The binder covers a mostly helical surface of the ribonuclease VapC from Hyphomicrobiales, where exposed hydrophobic side chains lie among polar and acidic ones. It is a nanobody of 112 residues, numbered sequentially along the chain rather than by an antibody scheme. All structures and binding outcomes here come from computation, not from experiment.

Target sequence: MIDASALLAILLEEPEARNVRGRIASADGPFTSPLAIYETVARLVRLYGMSPQQADAIVRALLKEYGAKIVDVDDTITPHALDALDRYGRGRHPARLNFGDCFAYACARAHDAPLIYKGDDFAKTDLA

Starting nanobody: EVQLVESGGGLVQAGGSLRLSCVASGIKLSKKMSAWYRQPPGNERDWVATILGGRTYYADSVKGRFTVSRDNAKNTLYLQMNSLEPEDTATYYCWDGRNKIWGQGTLVTVSS

Here is the predicted structure of the unmutated complex.
């Protein structure tokens, strides 16, 4: 499961980009969610004044380059997201997962897949 | 004074080609993000092409026909437009994502 932080690391050419690219390229069946796409797009709009259309096209071109699929977020994801909130949420745990983090975690757990991310947000979870 | 100045617009027949230039002064063009947008007459400004980092990206309507490039020595962003169609008629604007500024625009008219 490719988190928005991983997509941004690549697109913004952050120091972590090389490691993140390697993890995605090594993944068996890489995928992301519509929520991770939205978060990535929203950040690009904020940083560079991109239109959402422009940012969406850029994010989708990156996903196509890696052969990454976009999986639906349906109600089967909800229990995993609520479990992430209960175990790791802001005000409940040092990991301090926000809304987007809880759903990234949930998508990884529901598909029994590793989470591909940048930074420390998931480092204190069982998906570190 | 910081500004972006587009040039190279004009009247061209369908199927023709045109090269737009955007010269930056008072700043260096962003190595992170520079883009071309266009505003068709009476319509909203639409995205055309972007350089983000070392990669180029295009709106579906211009893929394969337009090429964005940058000459850092001349502090200039380019848009090569080939196989022009009447639907490409618009005022074309340069955008610098670092300084978040627009150029004044250059008009392109494509006749059938």
């Amino acid at each position: 499961m490719i988190d928005a932080s991983a997509l941004l690391a690549i697109l913004l050419e952050e120091p972590e980009a090389r490691n993140v690219r390697g993890r995605i390229a090594s993944a068996d069946g890489p995928f992301t969610s519509p929520l991770a796409i939205y978060e990535t797009v929203a950040r690009l709009v904020r940083l560079y004044g991109m239109s959402p259309q422009q940012a969406d096209a850029i994010v989708r071109a990156l996903l196509k380059e890696y052969g990454a699929k976009i999986v639906d977020v349906d109600d089967t994801i909800t229990p995993h997201a609520l479990d992430a909130l209960d175990r790791y949420g802001r005000g409940r745990h040092p990991a301090r997962l926000n809304f987007g983090d809880c759903f990234a975690y949930a998508c990884a757990r529901a598909h029994d897949a590793p989470l591909i991310y940048k930074g420390d947000d998931f480092a204190k979870t069982d998906l570190a | 004074e910081v500004q972006l100045v587009e040039s190279g617009g004009g009247l061209v027949q369908a199927g023709g080609s045109l090269r737009l230039s955007c010269v930056a002064s008072g700043i260096k063009l962003s190595k992170k993000m520079s883009a071309w947008y266009r505003q068709p007459p009476g319509n909203e400004r639409d995205w055309v092409a972007t350089i983000l980092g070392g990669r180029t990206y295009y709106a579906d309507s211009v893929k394969g026909r337009f090429t964005v490039s940058r000459d850092n020595a001349k502090n200039t962003l380019y848009l090569q437009m080939n196989s022009l169609e009447p639907e490409d008629t618009a005022t074309y604007y340069c955008w610098d994502g670092r300084n978040k500024i627009w150029g004044q625009g250059t008009l392109v008219t494509v006749s059938s």

The target's surface runs from Leu11, Leu12 and Glu13 across Tyr48 to Ser51 and along a helix bearing Gln54, Ala57, Ile58, Ala61, Leu62 and Glu65. At the start, the nanobody's CDR1 and CDR3 gather around target Tyr48, CDR2 lies against the helix, and framework residues Tyr37 and Trp47 meet target Gln54. Each round makes substitutions in the baseline, the best design so far, and is compared with it.

## Round 1

K32E + M33Y + G53M is predicted to bind more tightly. In CDR1, Glu32 trades lysine's hydrogen bond to the backbone of target Leu12 for one to target Tyr48. Tyr33 keeps methionine's packing on target Tyr48 and Met50 and also reaches Gln54, which it hydrogen bonds. In CDR2, Met53 rests on target Leu12 and Glu13, where glycine offered almost nothing. These gains plausibly outweigh some packing lost elsewhere, and all three substitutions enter the baseline.

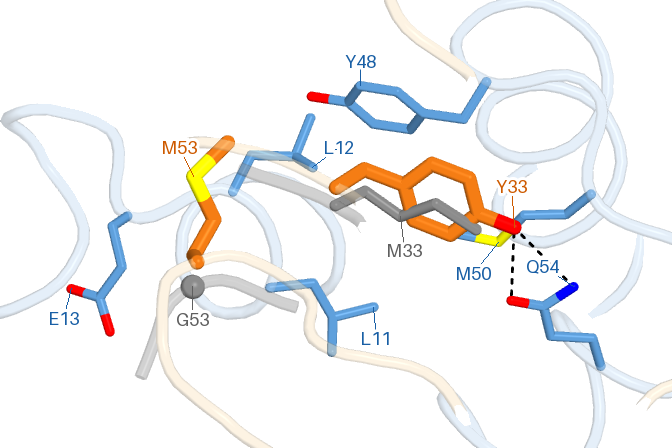
M33Y and G53M beside target Leu12, Glu13, Tyr48, Met50 and Gln54, with old side chains gray, new ones orange and target residues blue. Throughout, dashed lines are the polar contacts of just the one model drawn; only those that persist from model to model count as bonds in the text.

## Round 2

For Y33L + M53K + G97S + N99E, the predicted effect is strongly negative. Leu33 retains only target Tyr48, giving up Met50 and Gln54, and binder Trp95 loses its hydrogen bond to the Tyr48 backbone. Lys53 adds a bond to the target's Leu12 backbone and Ser97 meets Tyr48, apparently too little to compensate. Binder Glu99 makes no lasting contact.

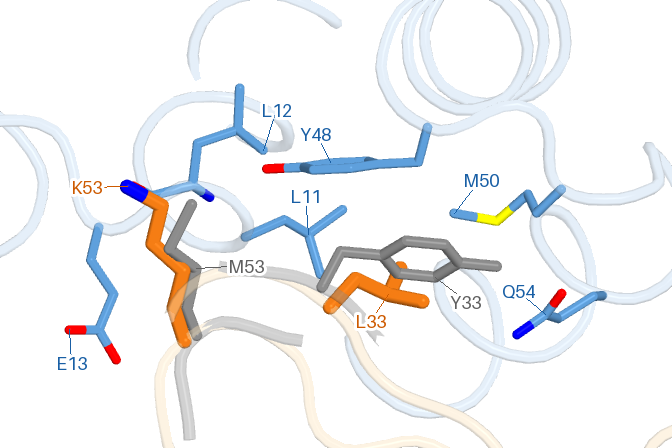
M53K and Y33L near target Leu12, Glu13, Tyr48 and Met50.

## Round 3

Y33F + R55P + Y57D + G97S is predicted to bind far more weakly, and no reliable complex emerges. The binder gives up the Tyr33 hydroxyl, the Arg55 salt bridge to target Glu65, and the Tyr57 ring that covers target Ile58 and Ala61. Any of these losses could matter.

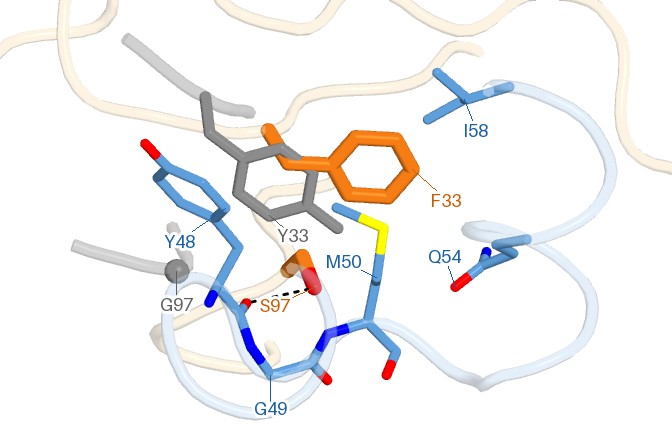
Y33F and G97S with target Tyr48, Met50 and Gln54.

## Round 4

E32L + Y33H + Y57F also has a large negative predicted effect, leaving the binder's placement uncertain. Leucine cannot repeat Glu32's hydrogen bond to target Tyr48, and histidine is shorter than the tyrosine that reaches target Gln54. Phe57 keeps the binder's ring, but its contribution cannot be separated.

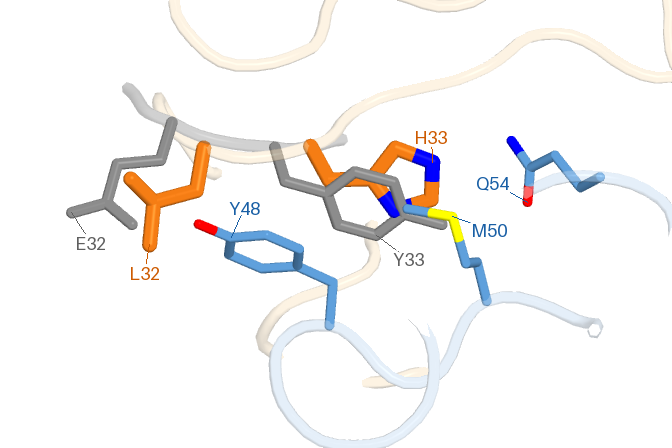
Y33H and E32L by target Tyr48, Met50 and Gln54.

## Round 5

With K31T + G97S, the predicted effect is positive. In CDR3, Ser97 lies against target Tyr48, which glycine only grazed, while binder Glu32 stops packing on that ring. Binder position 31 has no steady contact before or after. The serine offers the visible explanation, though an indirect effect of Thr31 is possible. Both are carried forward.

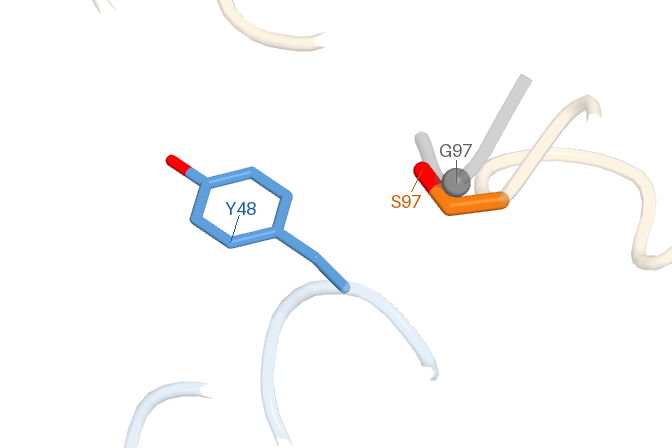
G97S next to target Tyr48.

## Round 6

Much weaker binding is predicted for L52F + R55H + Y57R + S97D, which has no dependable docked structure. In the baseline, binder Leu52 sits among target Tyr48, Met50 and Ile58, where a rigid ring may fit poorly. Mostly neutral histidine is a poor partner for target Glu65, and the other two substitutions put charges where uncharged side chains packed.

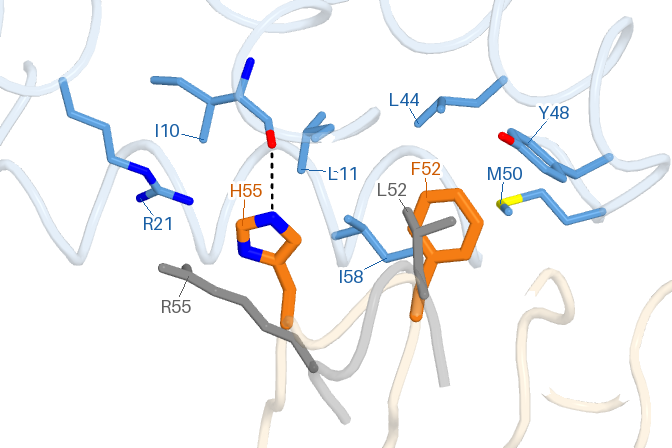
L52F and R55H among target Arg21, Tyr48, Met50 and Ile58.

## Round 7

Y33V + A35G + T50N + S97A is predicted to bind far more weakly, with no settled binding mode. Three substitutions alter binder residues near target Gln54, including Tyr33 and Thr50, which both hydrogen bond to it. Valine can replace neither tyrosine's reach nor its hydroxyl, so this polar cluster may be disrupted.

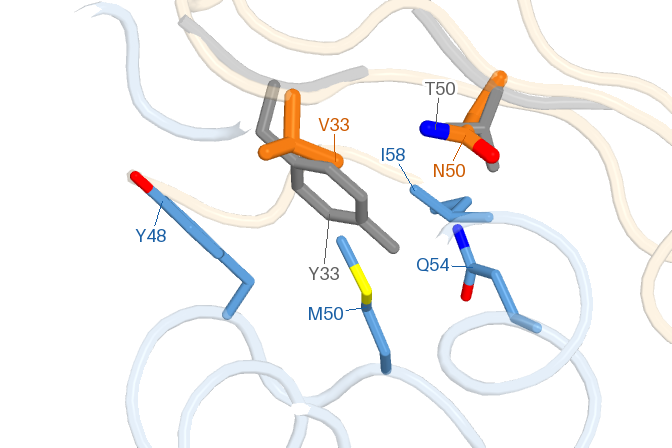
Y33V and T50N around target Tyr48, Met50, Gln54 and Ile58.

## Round 8

The predicted effect of L52Y + Y57L is strongly negative, and the model cannot place the binder reliably. These CDR2 positions both pack on target Ile58 in the baseline. Swapping their side chains preserves composition, so the result suggests that it matters where the bulk sits.

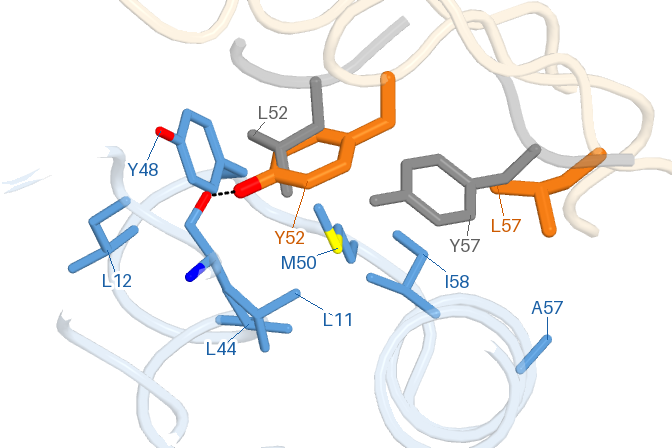
L52Y and Y57L with target Leu11, Tyr48, Met50 and Ile58.

## Round 9

L52W + M53V is predicted to bind much more weakly. Trp52 keeps leucine's partners and adds target Leu12, but the short Val53 loses methionine's packing on target Leu12 and Glu13. Binder Glu32 also loses its hydrogen bond to target Tyr48. The indole may displace its neighbors even as it touches more surface.

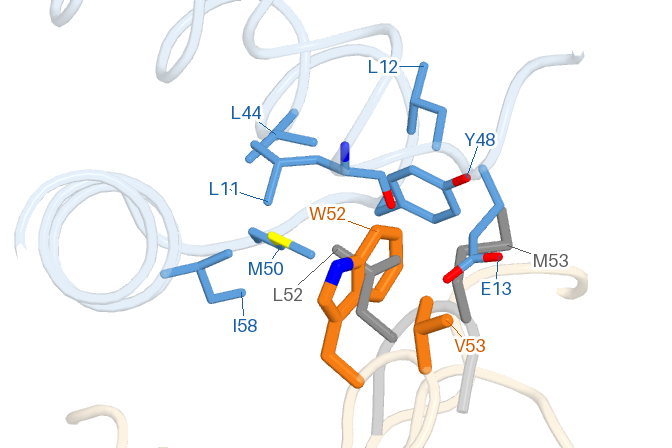
L52W and M53V near target Leu12, Glu13, Tyr48 and Ile58.

## Round 10

Y57R + S97G has a large negative predicted effect and yields no trustworthy complex. The binder docked with Gly97 earlier, so Arg57 is the likelier cause. It brings a charged, flexible chain to the hydrophobic patch at target Ile58 and Ala61.

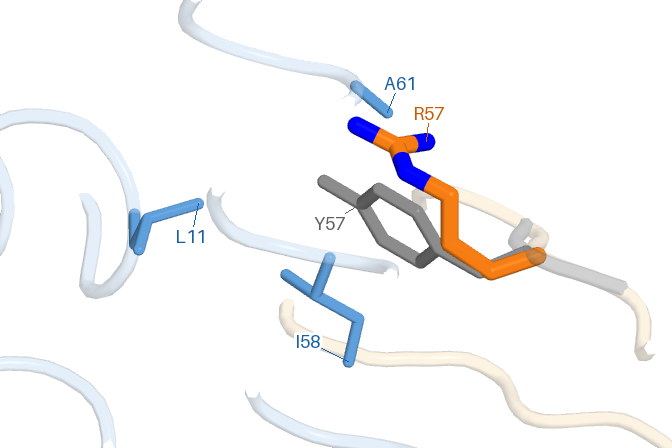
Y57R facing target Leu11, Ile58 and Ala61.

## Round 11

Weaker binding is predicted for Y33I + R55K. Ile33 still packs on target Tyr48 and Met50 but loses Gln54 entirely. Lys55 preserves the salt bridge to target Glu65 while coming close to the like charge of target Arg21. Either could offset the packing that binder Glu32 and Trp95 regain.

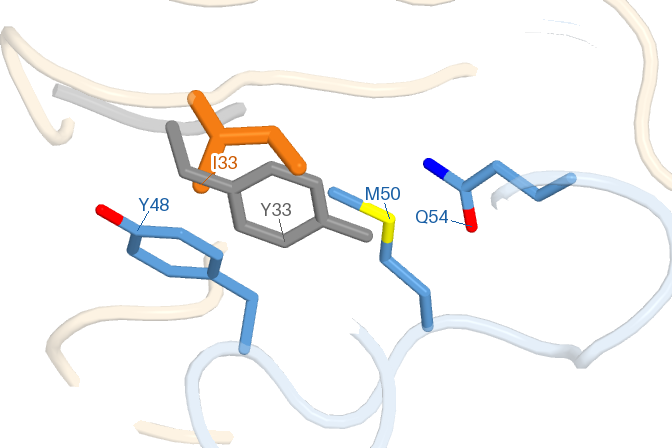
Y33I beside target Tyr48, Met50 and Gln54.

## Round 12

For M53Y + W95Y, the predicted effect is strongly negative. Tyr53 keeps methionine's packing and gains a hydrogen bond to target Tyr48, but binder Glu32 loses its own bond to that residue. Tyr95 hardly reaches the target, forfeiting tryptophan's bond to the Tyr48 backbone, and binder Leu52 leaves target Ile58. One new bond seems a poor return for these losses.

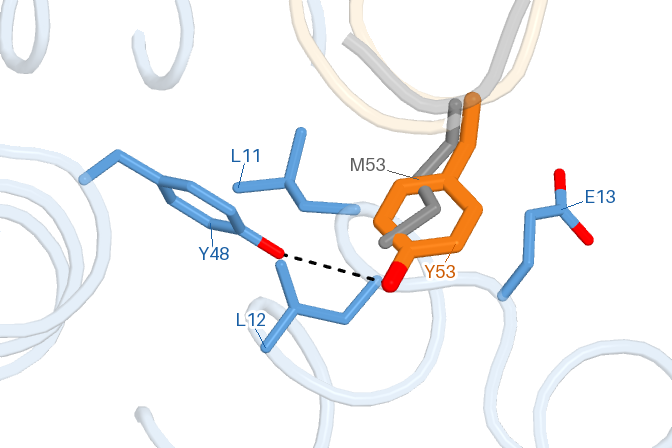
M53Y with target Leu11, Leu12, Glu13 and Tyr48.

## Round 13

Y57L + W95Q is predicted to bind more weakly. Leu57 holds target Ile58 but no longer covers Ala61. Gln95 bonds to the backbone of target Gly49 instead of Tyr48. Both replace an aromatic ring with something smaller, probably burying less surface. That Leu57 docks here hints that Tyr52 was the greater problem in round 8.

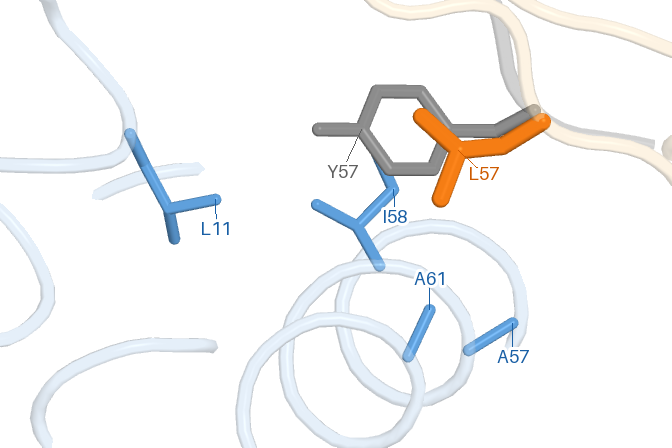
Y57L against target Leu11, Ala57, Ile58 and Ala61.

## Round 14

Far weaker binding is predicted for E32W + M53L + R55H + S97L, and its docking is unresolved. Large hydrophobic groups replace binder Glu32 and Ser97 on the flanks of target Tyr48, perhaps crowding it. His55 again removes the arginine that pairs with target Glu65.

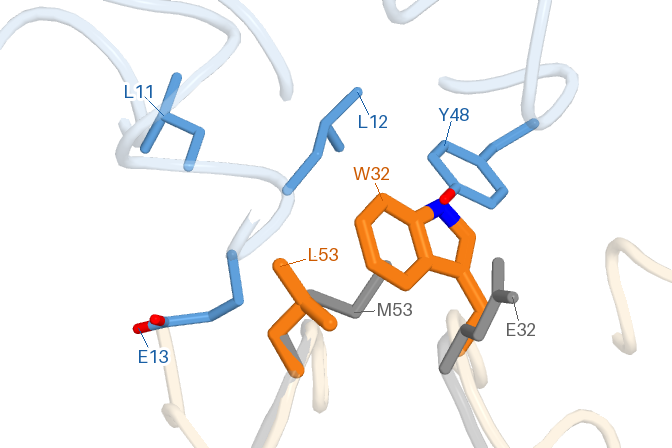
E32W and M53L, laid onto the earlier design's pose, near target Leu12, Glu13 and Tyr48.

## Round 15

The predicted effect of Y33H + T50D is large and negative. His33 packs on target Tyr48 and Met50 but misses Gln54. Binder Asp50 keeps threonine's hydrogen bond to target Gln54 and also touches Ile58. Partly burying a carboxylate beside that hydrophobic residue may add to the cost of losing tyrosine.

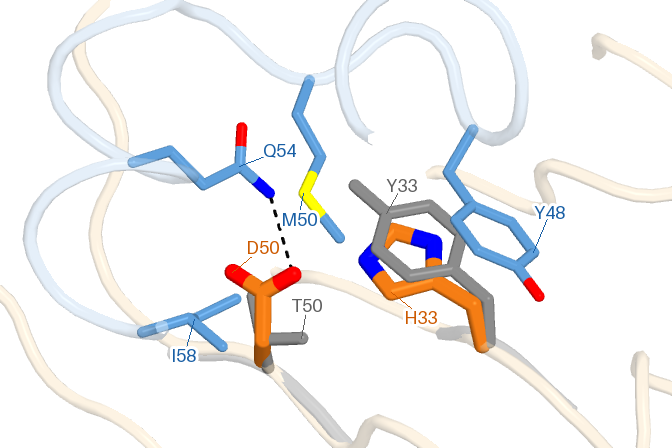
Y33H and T50D by target Tyr48, Met50, Gln54 and Ile58.

## Round 16

E32Y + T50R is predicted to bind much more weakly, without a credible bound arrangement. Both side chains grow considerably. Arginine may not fit where the compact binder Thr50 meets target Gln54, and tyrosine may not reproduce Glu32's bond to target Tyr48.

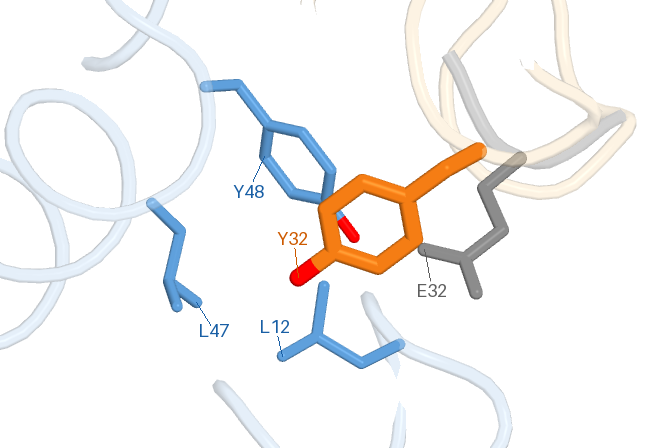
E32Y, laid onto the earlier design's pose, beside target Leu12, Leu47 and Tyr48.

## Round 17

Y33H + A35L + Y57E + S97T has a strongly negative predicted effect, and again the pose is uncertain. The binder still docked with His33 in round 15, so the other substitutions probably contribute. Glu57 offers a charge to target Ile58 and Ala61, while Leu35 adds bulk near target Gln54.

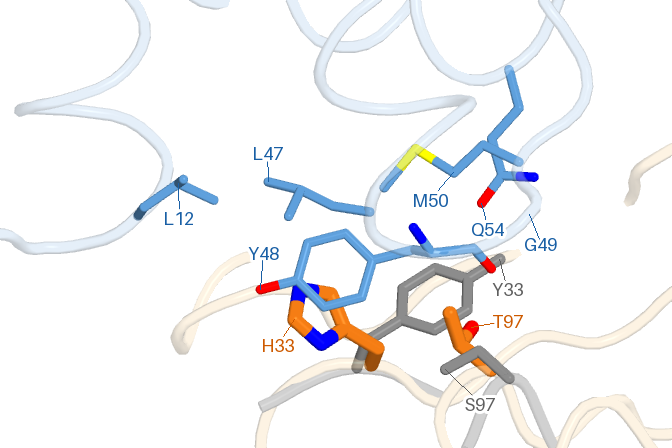
Y33H and S97T, laid onto the earlier design's pose, with target Tyr48, Met50 and Gln54.

## Round 18

Much weaker binding is predicted for L29I + E32A + Y33M. Ala32 loses the hydrogen bond to target Tyr48, and Met33 packs on target Tyr48 and Met50 without reaching Gln54. Binder position 29 stays out of steady contact. Extra packing by binder Thr50 and Trp95 seems unable to replace the two CDR1 hydrogen bonds.

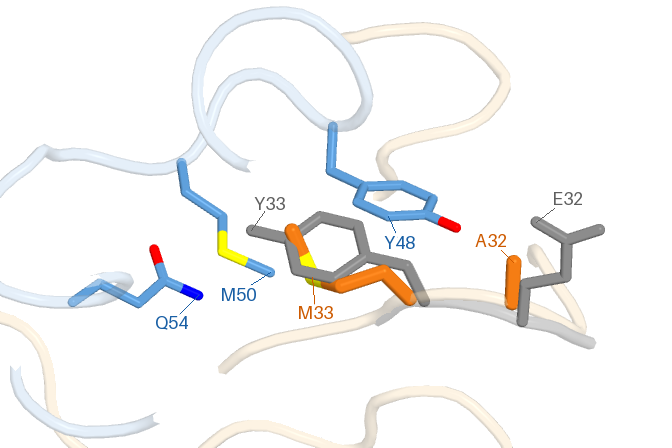
Y33M and E32A near target Tyr48, Met50 and Gln54.

## Round 19

K28T + A35P + G54S + Y57W is predicted to bind more tightly. Trp57 keeps target Ile58 and Ala61 and extends to Leu11 and Leu62, its broad indole covering more of the hydrophobic patch. Binder Ser54 hydrogen bonds to target Glu13 through both backbone and side chain, where glycine had no steady contact. Framework Trp47 gains a bond to target Gln54 and packs on Ile58, which binder Leu52 releases. Thr28 and Pro35 make little or no contact. No substitution is isolated, and all four are kept.

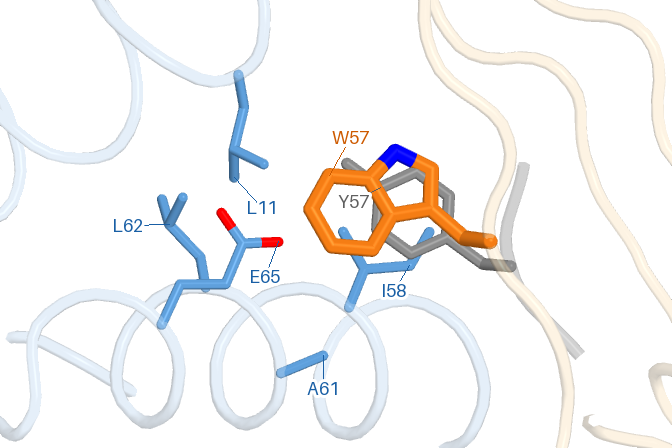
Y57W among target Leu11, Ile58, Ala61, Leu62 and Glu65.

## The final design

The best design overall combines rounds 1, 5 and 19. It is predicted to bind far more tightly than the starting nanobody, with a confidently modelled interface.

Final nanobody: EVQLVESGGGLVQAGGSLRLSCVASGITLSTEYSPWYRQPPGNERDWVATILMSRTWYADSVKGRFTVSRDNAKNTLYLQMNSLEPEDTATYYCWDSRNKIWGQGTLVTVSS

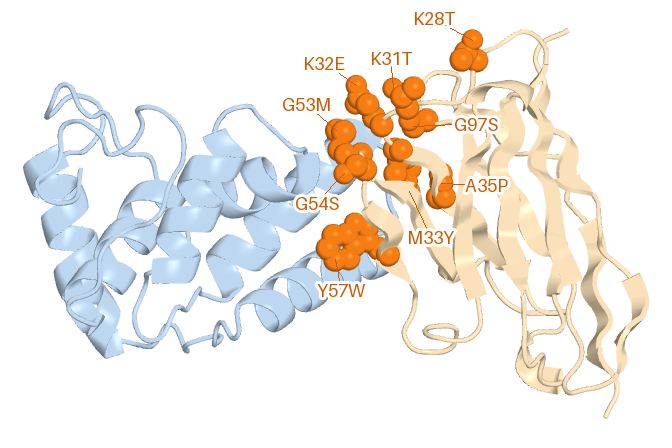
The whole final complex, with the target pale blue, the binder pale orange and side chains that differ from the start as orange spheres.

## What this target wants

Because substitutions come in groups, these preferences are inferences. Around target Tyr48, the predictions favor binder Glu32 and Trp95 as hydrogen-bond partners and a small Ser97 alongside. They favor tyrosine at binder position 33, which packs on target Tyr48 and Met50 while bonding to Gln54; every variant that replaces it is predicted to bind more weakly. Binder Tyr37, Trp47 and Thr50 complete the hydrogen bonds around target Gln54.

In CDR2, the predictions favor a large aromatic at position 57 over target Leu11, Ile58, Ala61 and Leu62, with a modest leucine at 52. At the acidic edges, they favor binder Met53 lying along target Leu12 and Glu13, Ser54 bonding to Glu13, and Arg55 pairing with Glu65.

They disfavor charge at binder positions 50 and 57, aromatic rings at 52, hydrophobic replacements for Glu32, smaller residues at 95, and combinations that gain packing at the expense of the hydrogen bonds to target Tyr48 and Gln54.